Scientist: What surface does the binder cover on this thioredoxin domain-containing protein from Tenebrionidae beetles?

Colleague: A helical patch, part hydrophobic and part charged, and the loops beside it. The structures and binding outcomes here are all computed, not measured.

Scientist: The target sequence is: MDLLQGKCLLNKIKKLIPAEDAMRNKTIIIFFFGAMWCKSPDCKVILQKLKELHKENLRRNMGLEVIYVSSDTSLEDFDTFYKTHGGWFAVPFQDDLAELVVRYSLNTRKVSFSRQLRRVFGITNVPNLIVVKKNGEIITKAGRQEIVEKGLNVLVTWTD

The starting three-helix minibinder is: SSFTEEELEIIEEILEKLEEILEEAKEKLEDIKEKGEENGDWEDLEAMDEVYDNAEEKMLENQGLSDESVKLFKKYFEELRNQ

A model of the two together, with the target as the first chain:
């Protein structure tokens, strides 16, 4: 998948892992778009259901992997929220305001990895679950609704 | 170390302008988060992207700076990153 080419992801102990190694033997990617500041009941429900789903995915070796994409604006909020997750990967935190100074100084138009992902998938709110094949084919943009309605049965429908 | 006192003054003025832009953006981001909490509506990601894009546009508009001053700042920033 071109979006992950040359990128690194954080693992659960916050070590940087090349994305190609993190996705080794995985066929499906669940992008979890979220933020610490999302206090709604929906955000809590989605996180809990995704943790249950990922536990069963690992137990059954179904070849799905979760990548968390944060919309938080501080490392403290990113860390606080990510440590409550289910042991999956995350896009490393980038302070988008601080990066503006770097981009101005280097005369580059490169946006952060998180912003690239949100733009590619048209993310306008959190929480969101976007489910794709490793090759980039979109399985569903309605993963948030599907996991609530179908529970663990999404493992069958997303892998079929 | 490789900058004159006059050059450092120009760099400091640029930094002050950038800090003003960043502080305004931070305030707008906090306003967006506060409204999201009140409304339970997370469409605010588009508003957040607008804050980032507007801040970038303000920086790119040169802020009344000469090409020479911008080049000086970029040299300073590169030295800072290599410390």
């Amino acid at each position: 998948m071109d979006l992950l080419q040359g990128k690194c992801l954080l693992n659960k102990i916050k070590k940087l892992i090349p994305a190609e190694d993190a996705m080794r033997n995985k066929t499906i990617i669940i992008f979890f778009f979220g933020a610490m500041w999302c206090k709604s009941p929906d955000c809590k429900v989605i996180l809990q259901k995704l943790k249950e789903l990922h536990k069963e995915n690992l137990r059954r070796n179904m070849g799905l992997e979760v990548i968390y994409v944060s919309s938080d604006t501080s490392l403290e909020d990113f860390d606080t929220f990510y440590k409550t997750h289910g042991g999956w990967f995350a896009v490393p935190f980038q302070d988008d305001l601080a990066e503006l100074v770097v981009r101005y100084s280097l005369n580059t138009r490169k946006v952060s990895f998180s912003r690239q992902l949100r733009r590619v998938f048209g993310i306008t709110n959190v929480p969101n679950l976007i489910v794709v094949k490793k090759n980039g084919e979109i399985i569903t943009k309605a993963g948030r609704q599907e996991i609530v309605e179908k529970g663990l049965n999404v493992l069958v429908t997303w892998t079929d | 170390s490789s900058f004159t006192e006059e050059e450092l003054e120009i760099i400091e003025e640029i930094l002050e302008k950038l800090e003003e832009i960043l502080e305004e953006a931070k305030e707008k981001l906090e306003d967006i988060k506060e409204k999201g909490e009140e409304n339970g509506d997370w469409e605010d990601l588009e508003a957040m992207d607008e804050v980032y894009d507007n801040a970038e546009e303000k920086m790119l508009e040169n802020q009344g700076l000469s090409d020479e001053s911008v080049k000086l700042f970029k040299k300073y920033f590169e030295e800072l990153r290599n410390q």

How is binding expected to compare after the binder mutations L22I, D41G and Y52K?

Colleague: It likely improves. Ile22 in helix 1 keeps leucine's contacts with target Leu97 and Val101, and Gly41 in the following loop grazes the target. In helix 2, Lys52 only brushes the surface where tyrosine lay against target Asp96, Leu97 and Arg115. These contacts don't explain the gain, but all three mutations carry forward.

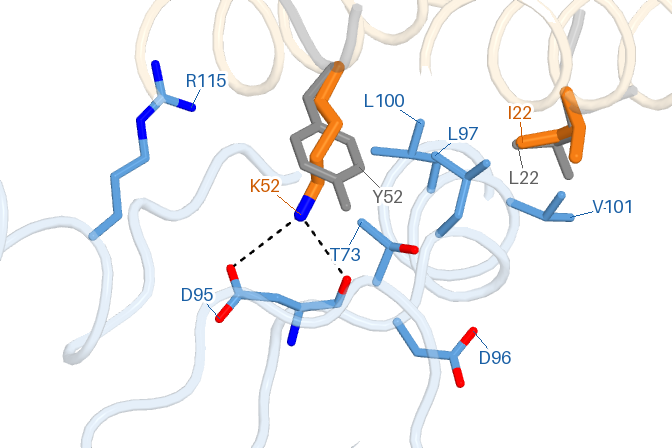
Y52K and L22I near target Asp96, Leu97 and Val101, with old side chains gray, new ones orange and target residues blue. Only one of the repeated predictions is pictured each time, with dashes for its possible hydrogen bonds; some don't hold up in repeat predictions, and the text doesn't count them.

Scientist: Do L18F, L29F and M48I make the association less stable?

Colleague: No, predicted stability is about the same. In helix 1, Phe18 adds target Val101 to its Tyr104 contact, and Phe29 stays on target Thr73 and Leu97. Ile48 in helix 2 trades target Trp37 for Thr73. These hydrophobic swaps seem tolerated together, but none is kept.

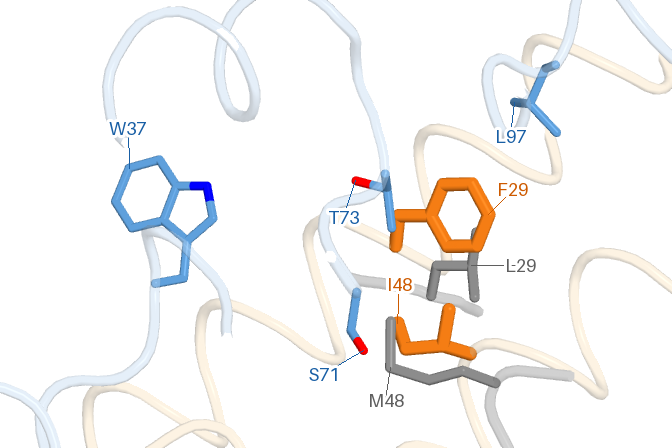
L29F and M48I with target Trp37, Thr73 and Leu97.

Scientist: Is weaker binding predicted with K33V and E56R?

Colleague: Yes, weaker binding is predicted, and both are dropped. No reliable pose emerges, so only the old contacts offer clues. Lys33 in helix 1 touches target Trp37 and hydrogen-bonds to Thr73, a bond valine cannot make. Glu56 in helix 2 pairs with target Arg103 and Arg109, which would probably repel arginine.

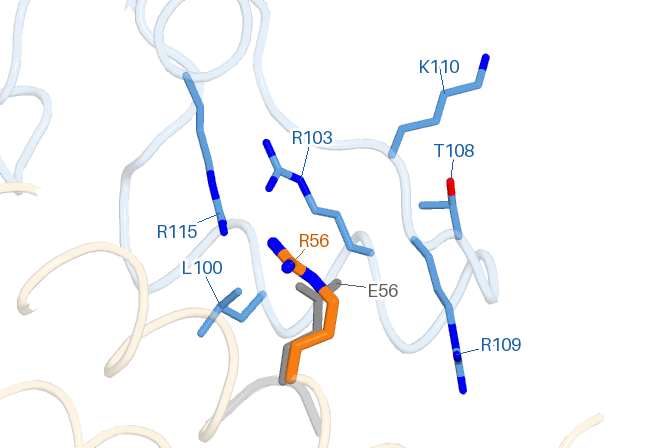
E56R with target Leu100, Arg103 and Arg109.

Scientist: Which direction does binding move with L18I and K33W?

Colleague: Downward, by prediction, so neither stays. The binder's placement is again uncertain. Isoleucine branches nearer the backbone than leucine and may fit target Tyr104 less well, while tryptophan replaces the amine that bonds to target Thr73. Either could be responsible.

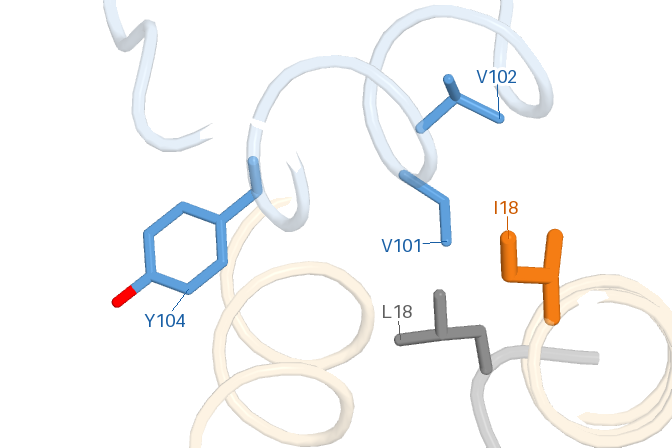
L18I with target Val101 and Tyr104.

Scientist: Do D49E and K52E cost anything in binding?

Colleague: No, predicted binding gains, and both carry forward. In helix 2, the longer Glu49 keeps salt bridges to target Arg115 and Arg118 and reaches Arg119 too. Glu52 adds one to Arg115. Attraction to this arginine cluster seems to outweigh placing Glu52 near the target's negative Asp96.

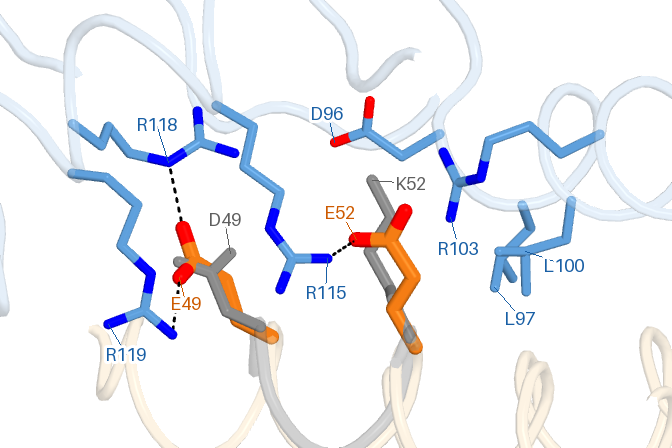
K52E and D49E with target Asp96, Arg115, Arg118 and Arg119.

Scientist: Do L18E and E46R make the binder stick better?

Colleague: No, modelled binding is far worse, with no dependable pose, and both are discarded. Glu18 puts a charge where leucine covers the ring of target Tyr104. Arg46 replaces a glutamate resting on target Thr124 and makes helix 2 less acidic. Both are plausible causes.

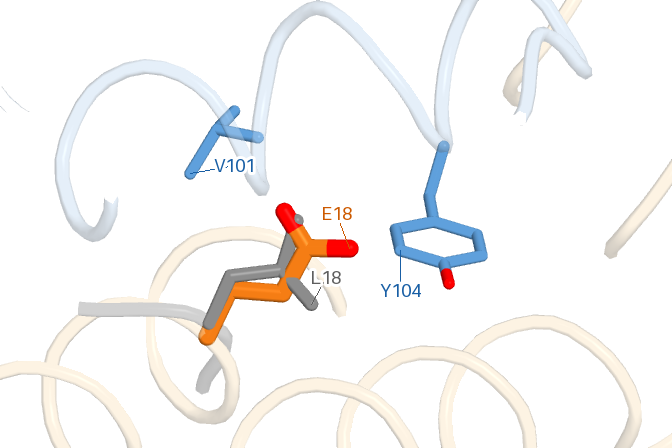
L18E with target Val101 and Tyr104.

Scientist: What is the expected outcome of K26R, W42E, D44A and L60F?

Colleague: Likely an improvement, so all four join the best design so far. Arg26 in helix 1 stays on target Leu97 and adds a salt bridge to Asp95. In helix 2, Ala44 settles against target Trp37, and Phe60 spreads over target Tyr104, Asn107 and Arg109, where leucine hardly reached Tyr104. These gains may offset the loop's Glu42 giving up tryptophan's contacts with target Asn125 and Arg144.

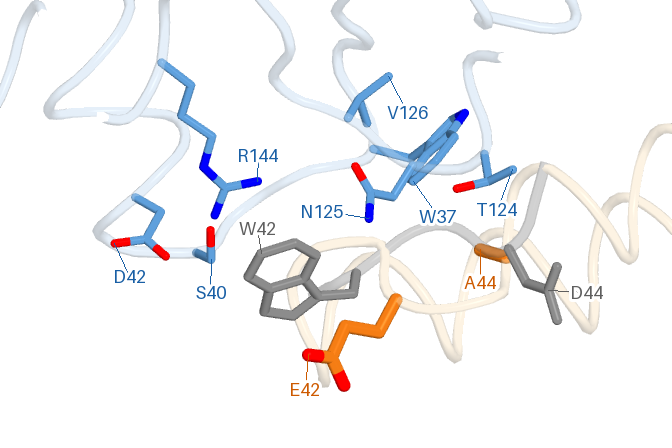
W42E and D44A with target Trp37, Asn125 and Arg144.

Scientist: Is the association less stable with L29Q, L45W and M59F?

Colleague: Yes, it is computed to be less stable, and none is retained. Gln29 keeps its neighbours but brings a polar amide to target Leu97. In helix 2, Trp45 adds target Trp37 and Ser71, and Phe59 adds target Val101. Meanwhile, binder Leu18 loses Val101. The bulkier rings may disturb the fit despite touching more.

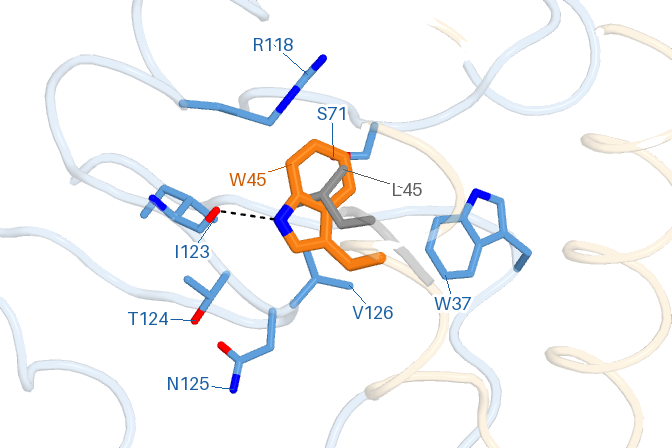
L45W with target Trp37, Ser71, Ile123 and Thr124.

Scientist: Should one expect E56R and F77E to weaken binding?

Colleague: Yes, weaker binding is expected, so both are set aside. Arg56 loses the salt bridge to target Arg103 and sits near the like charge of Arg115. In helix 3, Glu77 hydrogen-bonds to target Tyr104 and Ser105 but gives up phenylalanine's contact with Val101. Repulsion and lost hydrophobic cover could both contribute.

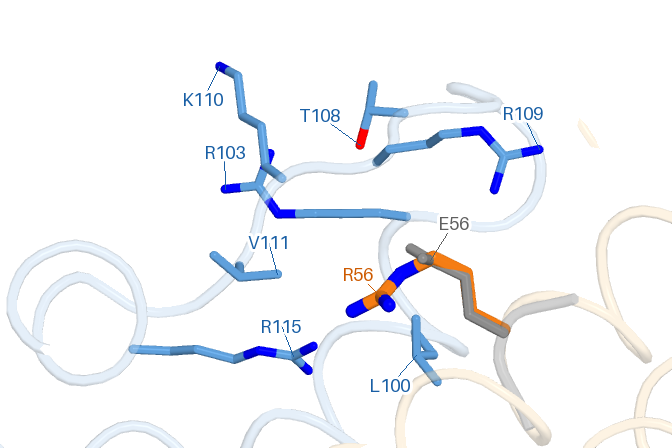
E56R with target Arg103, Arg109 and Arg115.

Scientist: Which way does binding go with E46P and M59I?

Colleague: Upward in the prediction, and both are kept. Pro46 still touches target Thr124, and Ile59 still touches target Leu100 and Tyr104. Nearby, binder Ile22 picks up target Leu97 and Leu100. Proline can suit the early part of a helix and isoleucine is less flexible than methionine, so a firmer fit is one possible reason.

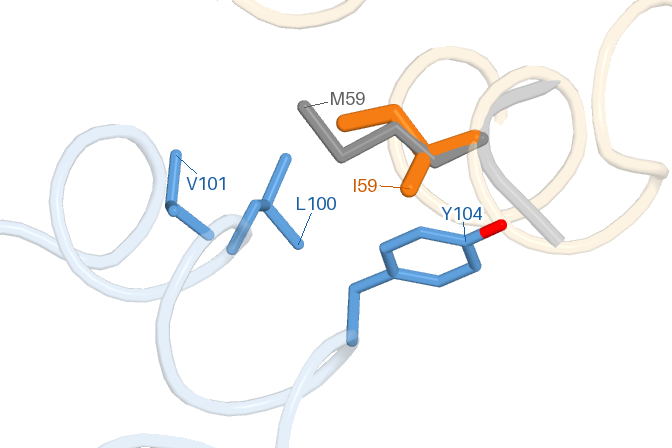
M59I with target Leu100, Val101 and Tyr104.

Scientist: Is there a binding cost to L15R, L18M, I59V and K74W?

Colleague: Yes, the prediction is a loss, and all four are dropped. Arg15 in helix 1 loses a glancing contact with target Val101, while Met18 keeps leucine's partners. The shorter Val59 no longer reaches target Leu100. Trp74 in helix 3 adds target Asn107 and a hydrogen bond to the Tyr104 backbone, apparently too little to compensate.

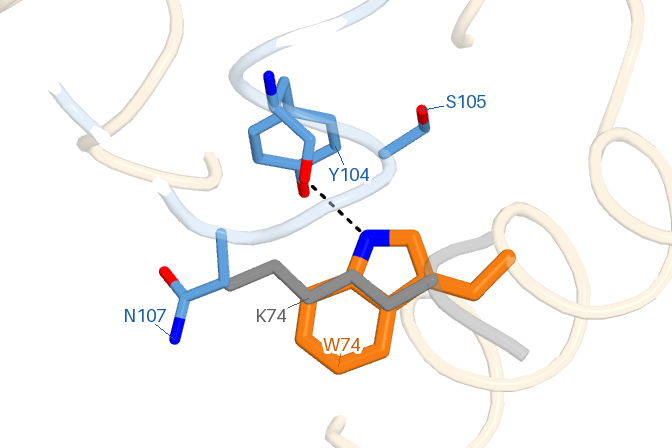
K74W with target Tyr104, Ser105 and Asn107.

Scientist: Does the binder hold on better with G36A and E57D?

Colleague: Yes, computed binding improves, and both carry forward. In helix 1, Ala36 rests on target Trp37, which glycine only grazed, and alanine also favors a helix. In helix 2, Asp57 forms a salt bridge to target Arg109 where glutamate had no lasting contact, and binder Glu56 pairs with that arginine too. Either mutation could help.

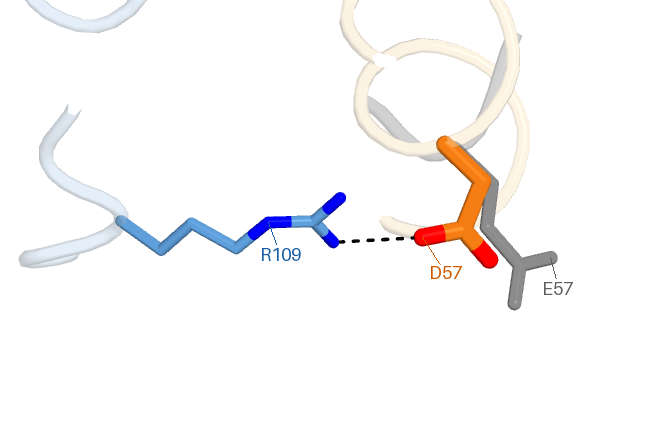
E57D with target Arg109.

Scientist: How are L18A, A25V, A36R and A44E expected to compare with the best design so far?

Colleague: Binding is likely much impaired, and none is kept. Without a trustworthy pose, I can only infer why. Ala18 may be too short to cover target Val101 and Tyr104, Val25 in helix 1 may crowd target Leu97, and Arg36 and Glu44 put long, charged side chains where alanines meet target Trp37.

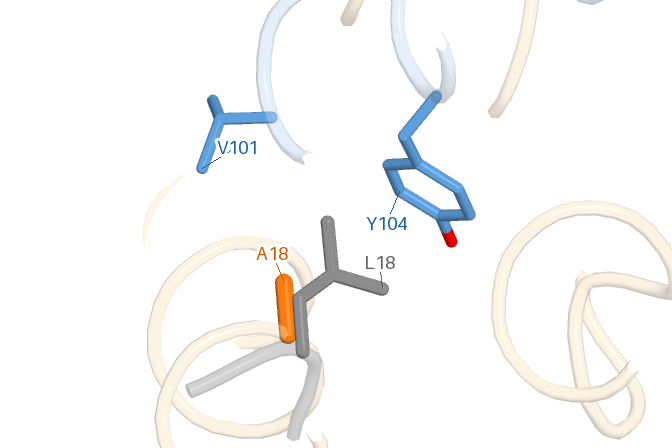
L18A with target Val101 and Tyr104.

Scientist: Do L18M and E49L destabilize the association?

Colleague: Yes, predicted stability falls, so neither stays. Met18 again keeps target Val101 and Tyr104. Leu49 has a backbone hydrogen bond to target Arg115 but cannot keep the salt bridge to Arg118. The missing charge is the more visible explanation, though methionine may contribute.

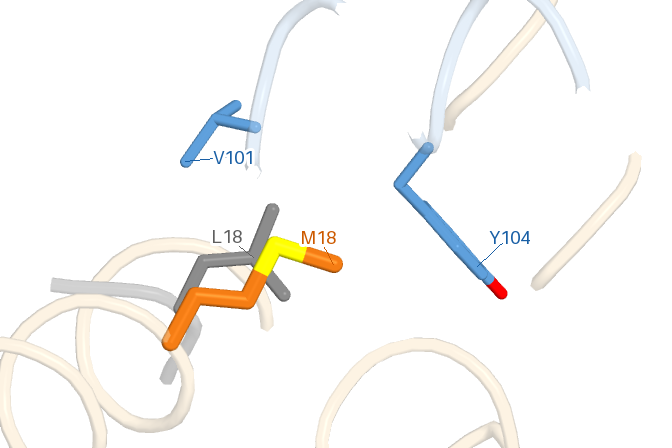
L18M with target Val101 and Tyr104.

Scientist: Would one expect poorer binding with E9K and F77M?

Colleague: No, comparable binding is predicted, and the best design so far is unchanged. Position 9 in helix 1 has no steady contact with either charge. Met77 keeps phenylalanine's contacts with target Val101 and Ser105, suggesting that a ring is not essential there.

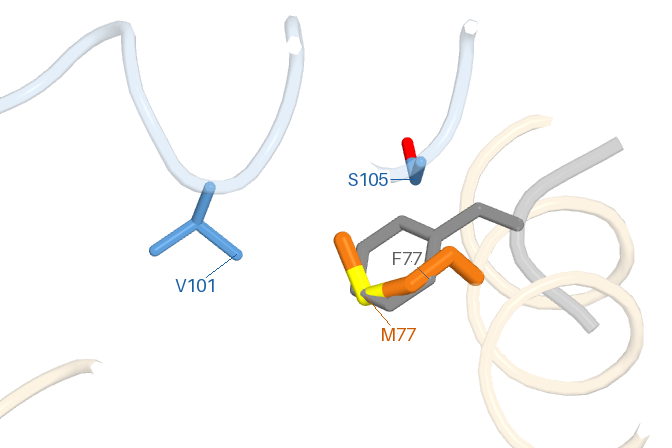
F77M with target Val101 and Ser105.

Scientist: Where does binding move with E52K, F73L and R81F?

Colleague: Predicted binding moves down, and these are not kept. Lys52 pairs with target Asp96 but swaps the Arg115 salt bridge for like-charge encounters with Arg115 and Arg118. In helix 3, Leu73 stays on target Tyr104, while Phe81 loses arginine's hydrogen bond to target Ser105 and its contact with Leu106. Lysine appeared at 52 in an earlier improvement, but that was in place of tyrosine, alongside other mutations.

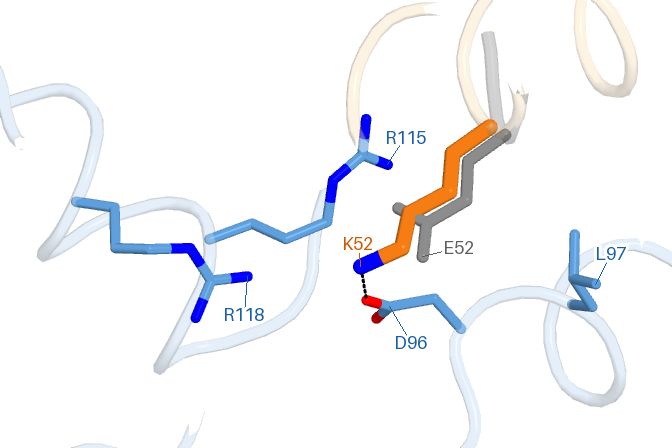
E52K with target Asp96, Arg115 and Arg118.

Scientist: Which design is best overall?

Colleague: The variant that added G36A and E57D. It is predicted to bind far better than the start, with a confidently modelled interface. Its sequence is: SSFTEEELEIIEEILEKLEEIIEEAREKLEDIKEKAEENGGEEALPAMEEVEDNAEDKIFENQGLSDESVKLFKKYFEELRNQ

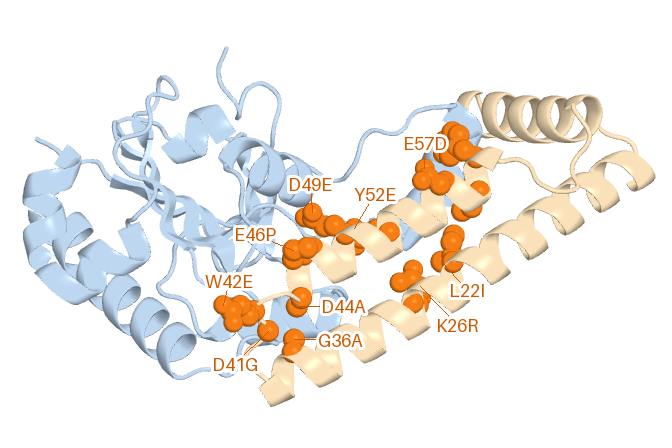
The final complex, with the target pale blue, the binder pale orange and side chains that differ from the start as orange spheres.

Scientist: What does this target want from a binder?

Colleague: The predictions favor hydrophobic cover over target Leu97, Leu100, Val101 and Tyr104, supplied by binder Leu18, Ile22, Ala25, Leu29, Ile59, Phe60, Phe73 and either phenylalanine or methionine at 77. They favor acidic residues at binder positions 49, 52, 53, 56 and 57, facing target Arg103, Arg109, Arg115 and Arg118.

Around target Trp37 and Thr124, the favored design has alanines at 36 and 44, Leu45 and Pro46. At the edges, binder Arg26 and Lys33 pair with target Asp95 and Asp77, and binder Arg81 hydrogen-bonds to target Ser105.

The predictions argue against making binder position 18 small or charged, replacing Lys33 with a hydrophobic residue, or turning positive charge toward the target's arginines. Since every variant combines mutations, these are patterns across variants, and no single residue's effect is isolated.